Biochemist: A valine flanked by glycines sits in the binding site of this target, an anti-sigma factor antagonist from Mycobacteriaceae. A helical minibinder of 91 residues is set against it.

The target: MVFGLQRKPDGGERAGRLRAVVEQRGSACLVHAQGAVDAANLGVWHGLVAGAAAGTTAPGPLIVDAGGLEFMGVGAFAVLLEESARCRARGITLHLVSSQPVVARVVAATGLERDLAFSPTVDEALAAAPLRADIDHHG

The starting binder: SPEGGPLTELEQIFPYLAELFHNELQELLDKAIAEGDKEDEKKYSEKLERLERVAEKYWKLMVEARIKGDDEKNEELAKEFFRAILKIHKD

This is the structural model for those sequences.
């Protein structure tokens, strides 16, 4: 099977370029990532996700919107899994968002959805996360 | 498909994950060679060899499980493969 993810263009642009915009909505923290996450910028990815997690107040959620990413490597998923576990220990759900079919297939095929919340859109992630947090509130 | 029925979703995504990680390791190896970093060159070359062995092993086992109709084993093997490549990545 040919690798379905697009490789970053290397003609005149820096490989592994990664940008993010961080947005707060109440207790929710949204990270809107653009570009690509590969081995060359994995440390930047880790810092973005961990930094956003540190700035998120329970019950969160922390929403990592990867819909603007052209490419996510295995390391990118590994970072999300580690940070998801750390967030969960703090009462925060880390939620991955991507409308890219290949991301959904990877999450489903690997069983990642048990360790990493996933939705195709930010709106669906927001709707799901607040309902779960409110249930734990006991009111 | 010819090997005991259609490929499972896990078997369809398996070569994709293997190729994804292979390409990541190859990029790191290429960079190490270009920079003359012999320690990283050895590290990523060894990870590539390990990935090839692990991918061949798990693919064979998954196909055998599907042919025998053992869907539960097929699923467990795919998840074991994913955990194995995460371990290669981390090491």
């Amino acid at each position: 099977m040919v690798f379905g993810l697009q490789r970053k263009p290397d003609g005149g642009e820096r490989a592994g370029r990664l940008r993010a915009v961080v947005e707060q909505r109440g207790s929710a923290c949204l990270v809107h990532a653009q570009g690509a996450v590969d081995a060359a910028n994995l440390g930047v990815w880790h810092g973005l996700v961990a930094g956003a997690a540190a700035g998120t107040t329970a019950p969160g959620p922390l929403i990592v919107d990867a819909g603007g990413l052209e490419f996510m490597g295995v390391g990118a998923f590994a970072v999300l899994l580690e940070e998801s576990a750390r967030c969960r220990a703090r009462g925060i759900t880390l939620h991955l968002v991507s409308s890219q079919p290949v991301v959904a297939r990877v999450v489903a095929a690997t069983g990642l959805e048990r360790d990493l919340a996933f939705s195709p859109t930010v709106d669906e992630a927001l709707a799901a996360a607040p309902l779960r947090a409110d249930i734990d509130h006991h009111g | 498909s010819p090997e005991g029925g259609p490929l499972t979703e896990l078997e369809q995504i398996f070569p994709y994950l293997a190729e994804l990680f292979h390409n990541e390791l190859q990029e790191l190896l290429d960079k190490a060679i270009a920079e003359g970093d012999k320690e990283d060159e050895k590290k990523y070359s060894e990870k590539l060899e390990r990935l090839e062995r692990v991918a061949e092993k798990y693919w064979k086992l998954m196909v055998e499980a599907r042919i025998k109709g053992d869907d539960e084993k097929n699923e467990e093997l795919a998840k074991e493969f994913f955990r194995a490549i995460l371990k290669i990545h981390k090491d």

Structural biologist: Every structure and outcome here is a model's prediction, plausible but never measured. The binder's first and third helices face the target's V74, that valine, and a stretch running from V102 to L112.

Biochemist: Give a verdict on F21L/H89F in the binder: tighter, looser or the same?

Structural biologist: Tighter, by prediction, so it becomes the current lead. In the first helix, L21 keeps phenylalanine's contact with target V74. In the third, F89 rests against target L42 and G75, which histidine only grazed. Binder P15 also reaches target F3. Neither change can take the credit alone.

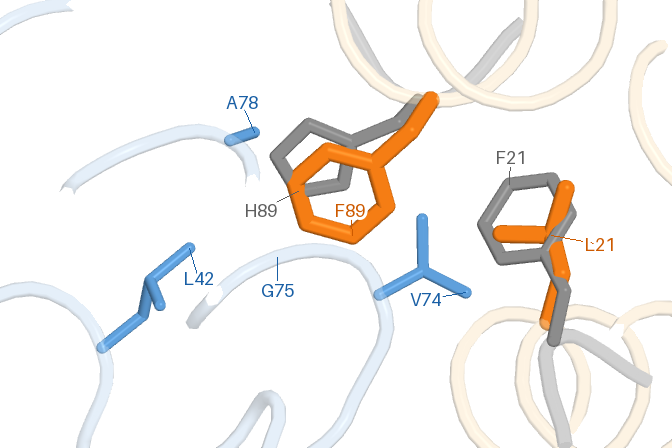
F21L/H89F beside target L42, V74, G75 and A78, with old side chains gray, new ones orange and target residues blue. The close-ups each come from a single predicted structure, whose polar contacts are dashed; the discussion ignores those that don't recur across predictions.

Biochemist: What would you anticipate from E24A/E27R, both in the first helix?

Structural biologist: A large predicted decline, with no reliable pose. Binder E24 lay against target G73 and V74 and hydrogen-bonded to the backbone of V74 and G75, which alanine's side chain cannot do. E27 formed a salt bridge with target K8, which arginine cannot replace. Either loss could matter.

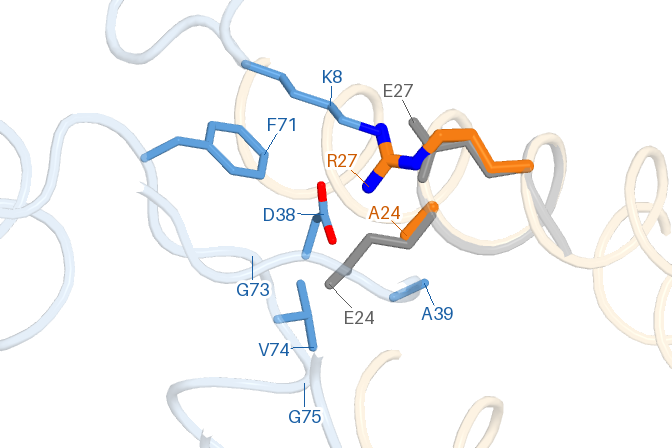
E24A/E27R overlaid on the earlier pose, near target K8, D38, V74 and G75.

Biochemist: How does E27Q compare with the current lead?

Structural biologist: It is predicted to bind more tightly and takes over as lead. Despite its salt bridge to target K8, glutamate sat near the like-charged D38. Neutral glutamine hydrogen-bonds to that aspartate instead, so relieving repulsion probably outweighs losing the bridge. Binder P15's contact with target F3 disappears.

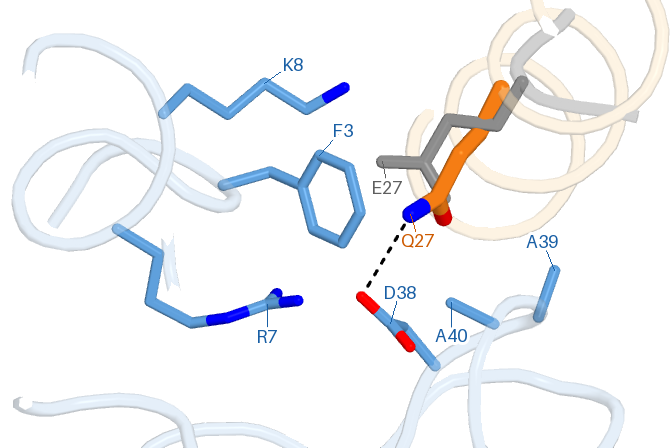
E27Q near target K8, D38, A39 and A40.

Biochemist: Would binding be better or worse after A78Q, in the binder's third helix?

Structural biologist: Worse, the model suggests. Alanine and glutamine both merely brush target A109, so the contacts don't explain it.

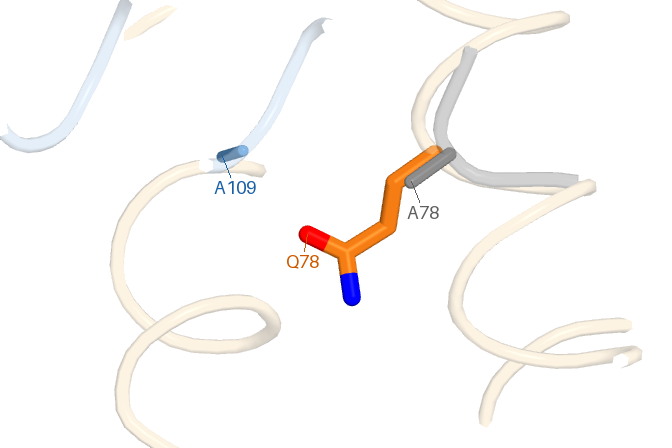
A78Q beside target A109.

Biochemist: Your verdict on F82V/L86I, further along that helix?

Structural biologist: Looser, as modelled. Binder F82 spanned target T110 and L112, while valine reaches only T110. Residue 86 trades target A78 for L81. Elsewhere, binder Y16 loses target V106, though E52 and K90 pick up target M1 and A78. Poorer coverage of the hydrophobic surface may be responsible, and both new residues are beta-branched, which helices tend to disfavor.

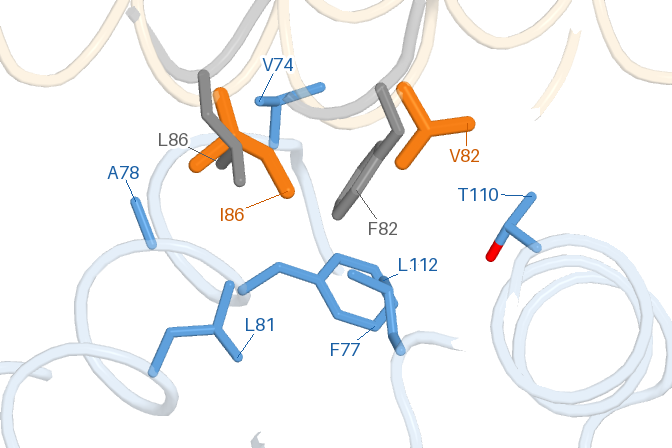
F82V/L86I among target A78, L81, T110 and L112.

Biochemist: What do you expect from P15F/F89H?

Structural biologist: A large predicted improvement, making this the current lead. The restored H89 keeps target G75 but gives up L42, and residue 15 has no steady target contact before or after. The gains lie elsewhere: binder L20 and I85 meet target V74, and F82 adds L81. Removing a proline might let the first helix settle better, but the pair leaves that unproven.

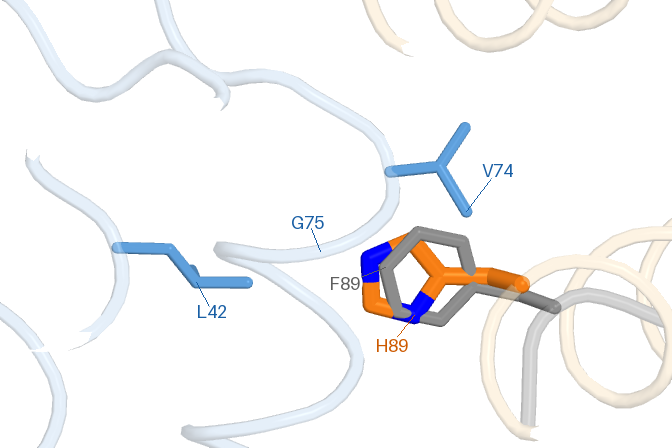
F89H near target L42, V74 and G75.

Biochemist: Describe K79L against the current lead.

Structural biologist: It is expected to bind far more weakly, and the model finds no dependable pose. Lysine, in the third helix, leaned on target T110. Its long, flexible chain and charged tip may suit that spot better than a branched hydrocarbon, but this contact hardly explains so large an effect.

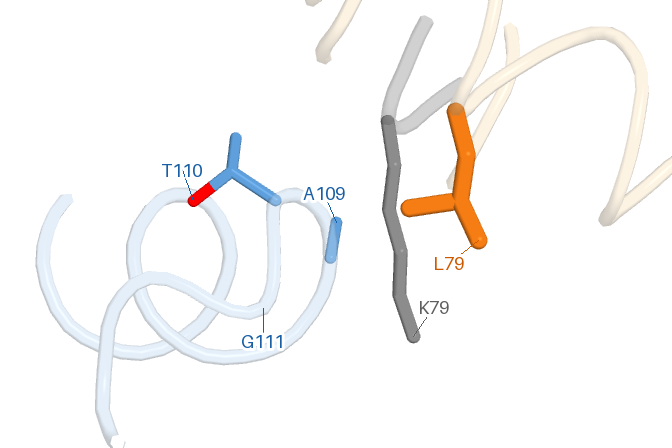
K79L beside target A109, T110 and G111.

Biochemist: Better or worse with E9I/I13L, early in the first helix?

Structural biologist: Much worse, by prediction. Binder E9 made a salt bridge with target R105, which isoleucine scarcely reaches. L13 keeps target V106 and A109 but lacks I13's contact with R105. Binder Q12 loses its hydrogen bond to that arginine too, while L10 and F82 let go of target A109 and L81. Dismantling the group around R105 is a likely cause.

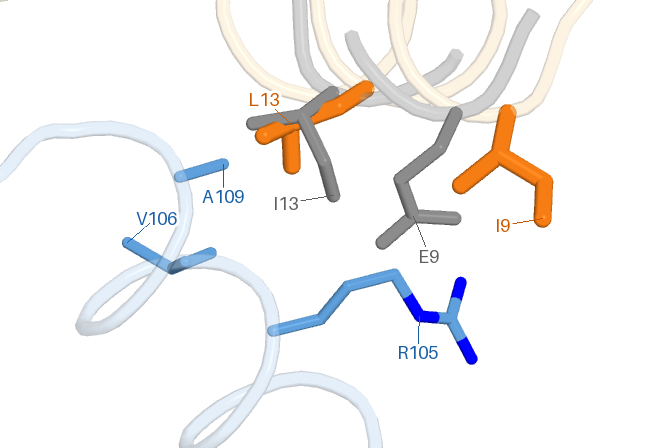
E9I/I13L near target R105, V106 and A109.

Biochemist: Tighter, looser or the same for E19F/F82W?

Structural biologist: About the same in the model, so the lead stays. Binder residue 19 makes no steady contact either way. W82 keeps target T110 and L112 and swaps L81 for V74 and F77, while binder L20 and I85 lose V74. The larger ring seems to redistribute the packing without improving it.

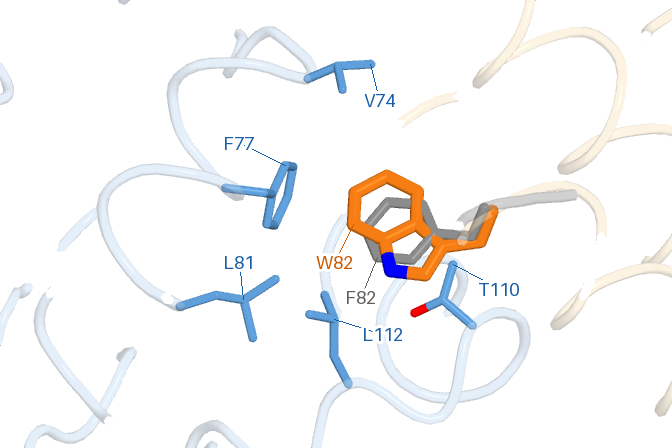
F82W among target V74, F77, L81, T110 and L112.

Biochemist: What would you anticipate from E24N?

Structural biologist: A steep predicted decline. Asparagine touches target A39 and hydrogen-bonds to its backbone, abandoning the backbone of V74 and G75. Binder Q27 loses its hydrogen bonds to target D38 and A39, and L21 loses V74, although W59 finds target F3. Backbone amides at the start of a helix welcome a carboxylate, so glutamate's reach and charge probably both matter. That also fits the design carrying E24A.

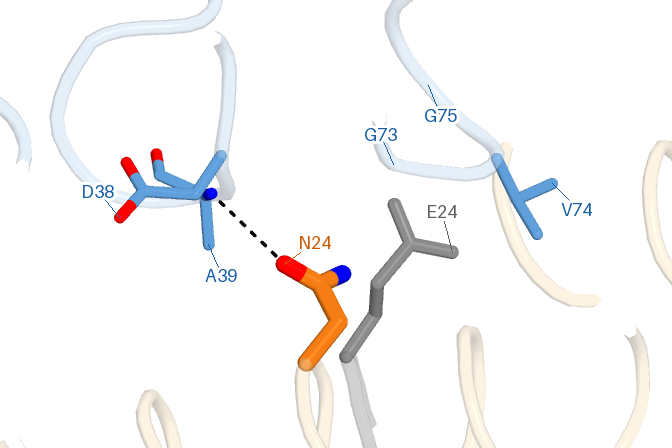
E24N near target D38, A39, G73, V74 and G75.

Biochemist: How does A18V/L28F compare?

Structural biologist: It is predicted to bind much as the current lead does, and is not kept. Binder residue 18 has no steady contact in either form. F28 meets target A39 just as leucine did, so the ring finds no new partner, and binder L17 slips off target V106.

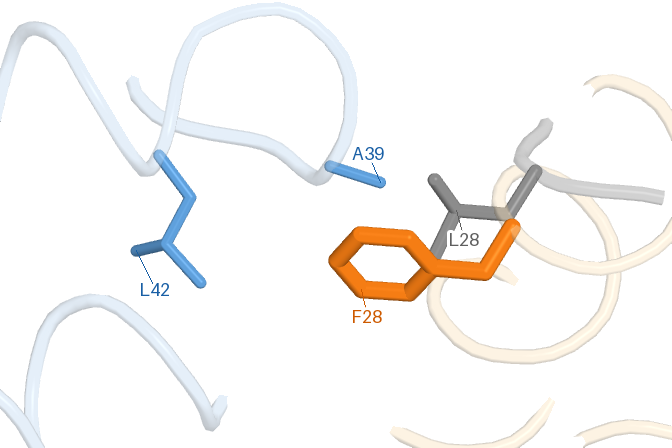
L28F beside target A39 and L42.

Biochemist: Would the binder fare better or worse after E19Q/E52V?

Structural biologist: Neither, the model says, and the lead stands. Binder Q19 gains a hydrogen bond to the backbone of target Q6, where glutamate had no steady partner. A bond so peripheral may be worth little in competition with water. Residue 52, in the second helix, makes no lasting contact before or after.

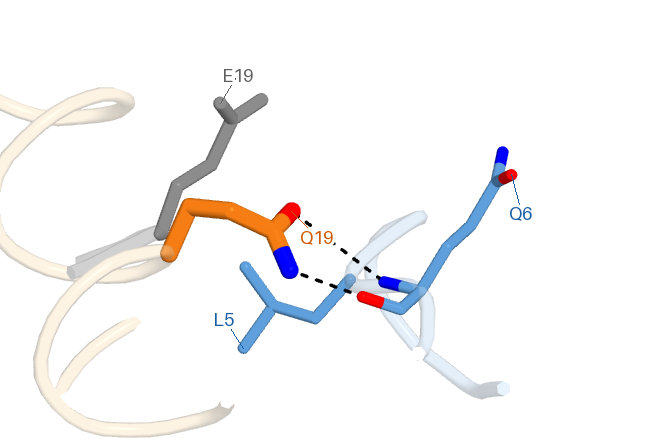
E19Q near target L5 and Q6.

Biochemist: Give a verdict on E9F/L21I.

Structural biologist: Far looser by prediction, with no trustworthy pose. Phenylalanine cannot reproduce binder E9's salt bridge to target R105, and isoleucine reshapes a side chain that lay against target V74. The lost charge pair fits the E9I design, but L21I may contribute.

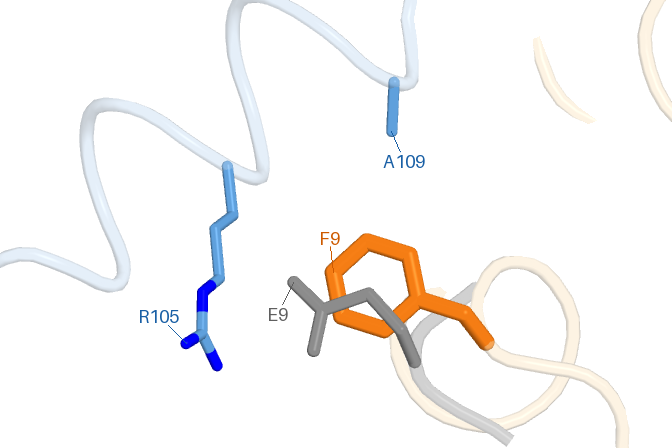
E9F near target R105 and A109.

Biochemist: What outcome do you expect for F15I/E19D?

Structural biologist: Essentially no predicted difference, so neither is kept. Binder I15, like phenylalanine, has no steady target contact, and D19 picks up target L5. An aromatic ring seems unnecessary at 15, consistent with the idea that removing proline is what counts.

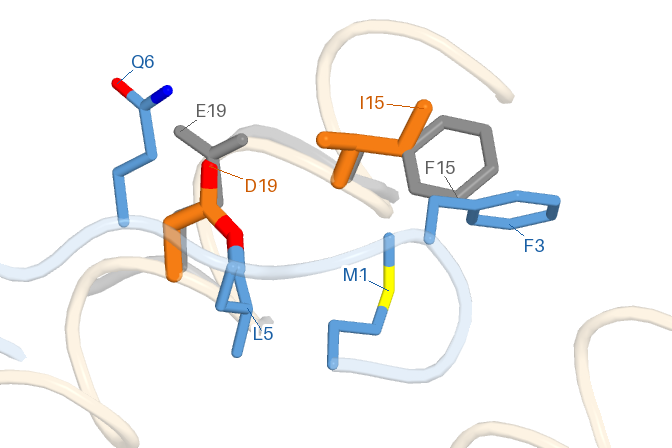
F15I/E19D near target M1, F3, L5 and Q6.

Biochemist: Describe H89W relative to the current lead.

Structural biologist: It is modelled to bind about equally, leaving histidine in place. Tryptophan keeps target G75 and adds L42, as phenylalanine did, while binder L20 loses target V74. Reaching L42 apparently brings no net advantage.

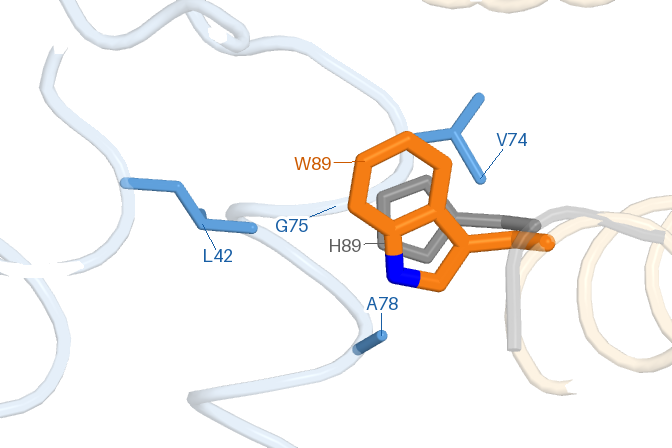
H89W near target L42, V74, G75 and A78.

Biochemist: Better or worse after L20V?

Structural biologist: Worse, it is predicted. Leucine bridged target F71 and V74. Valine keeps F71 but touches G73 in place of V74, and binder I85 loses V74 as well. The shorter side chain probably leaves the target's valine less well enclosed.

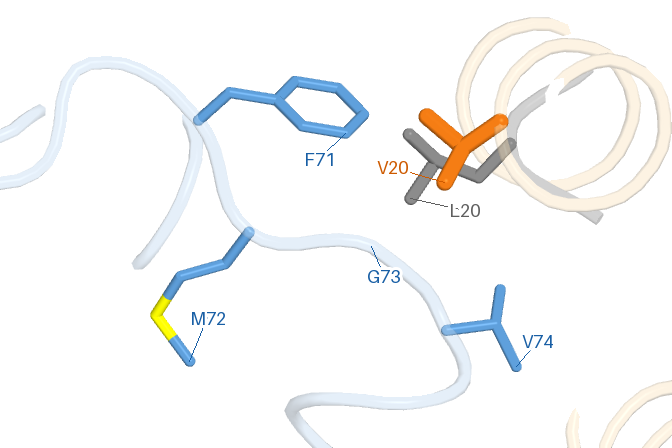
L20V beside target F71, M72, G73 and V74.

Biochemist: And your verdict on E9M/L86A?

Structural biologist: Much looser in the model, and the pose shifts. Binder M9 has no steady contact, so the salt bridge to target R105 goes, along with Q12's hydrogen bond to it. A86 only skims target V74 and A78, where leucine sat against A78. Binder E24 moves toward target A39, losing its packing against V74 and its bond to G75. Weakening both helices' contacts may let the binder slide.

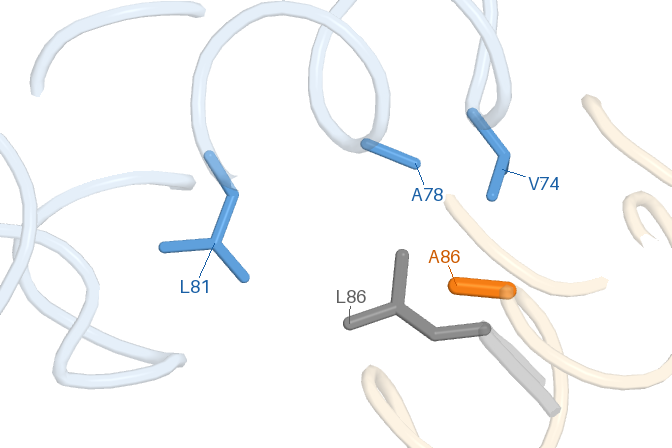
L86A near target V74, A78 and L81.

Biochemist: What would you anticipate from L17W/E19W?

Structural biologist: A large predicted decline. Binder L17 touched target V106, and tryptophan adds V74, F77 and T110. W19 reaches target M1 and F71, where glutamate had no steady contact. Binder H89 gains target V74, while L20 loses it. The added contacts don't explain the result, though bulky rings may crowd the interface.

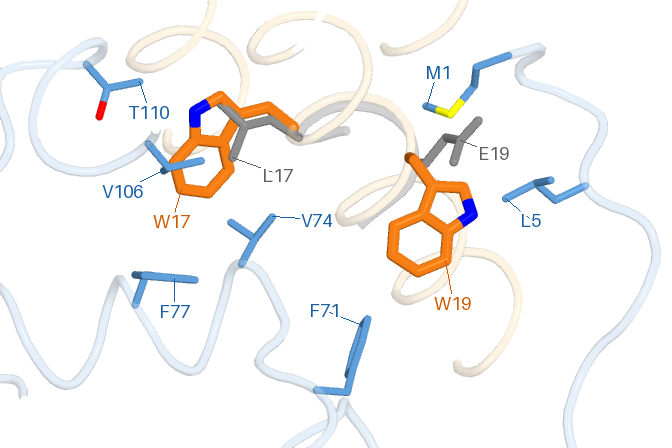
L17W/E19W among target M1, F71, V74, F77, V106 and T110.

Biochemist: Which design comes out best overall?

Structural biologist: The one carrying P15F/F21L/E27Q, with H89 back as it began. It has a confidently modelled interface and is predicted to bind far better than the start.

Its sequence: SPEGGPLTELEQIFFYLAELLHNELQQLLDKAIAEGDKEDEKKYSEKLERLERVAEKYWKLMVEARIKGDDEKNEELAKEFFRAILKIHKD

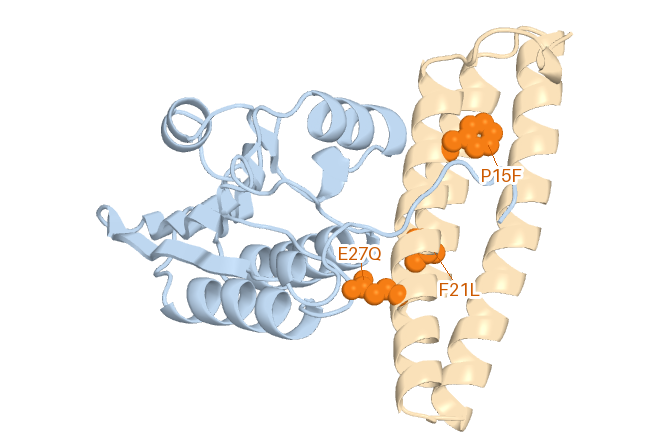
The final complex, with the target pale blue, the binder pale orange and side chains that differ from the start as orange spheres.

Biochemist: So what does this target want from a binder?

Structural biologist: The predictions favor glutamate at binder position 24, bonding to the backbone of target V74 and G75, and neutral glutamine at 27 beside target D38. They favor E9 and Q12 around target R105, although E9 is only ever replaced alongside another change.

Between those polar sites, they favor moderately sized hydrophobic residues: binder L20, L21 and I85 around target V74, I13 and L17 against V106, and L86 against A78. Position 82 appears to want an aromatic ring over target T110 and L112. Binder A78 and K79 are best left alone, and 15 may simply be better without proline. Positions 18, 28, 52 and 89 look tolerant, as does 19 in most designs.

The predictions argue against removing either key glutamate, shrinking the side chains at 20, 82 or 86, and adding bulk merely to touch more of the target.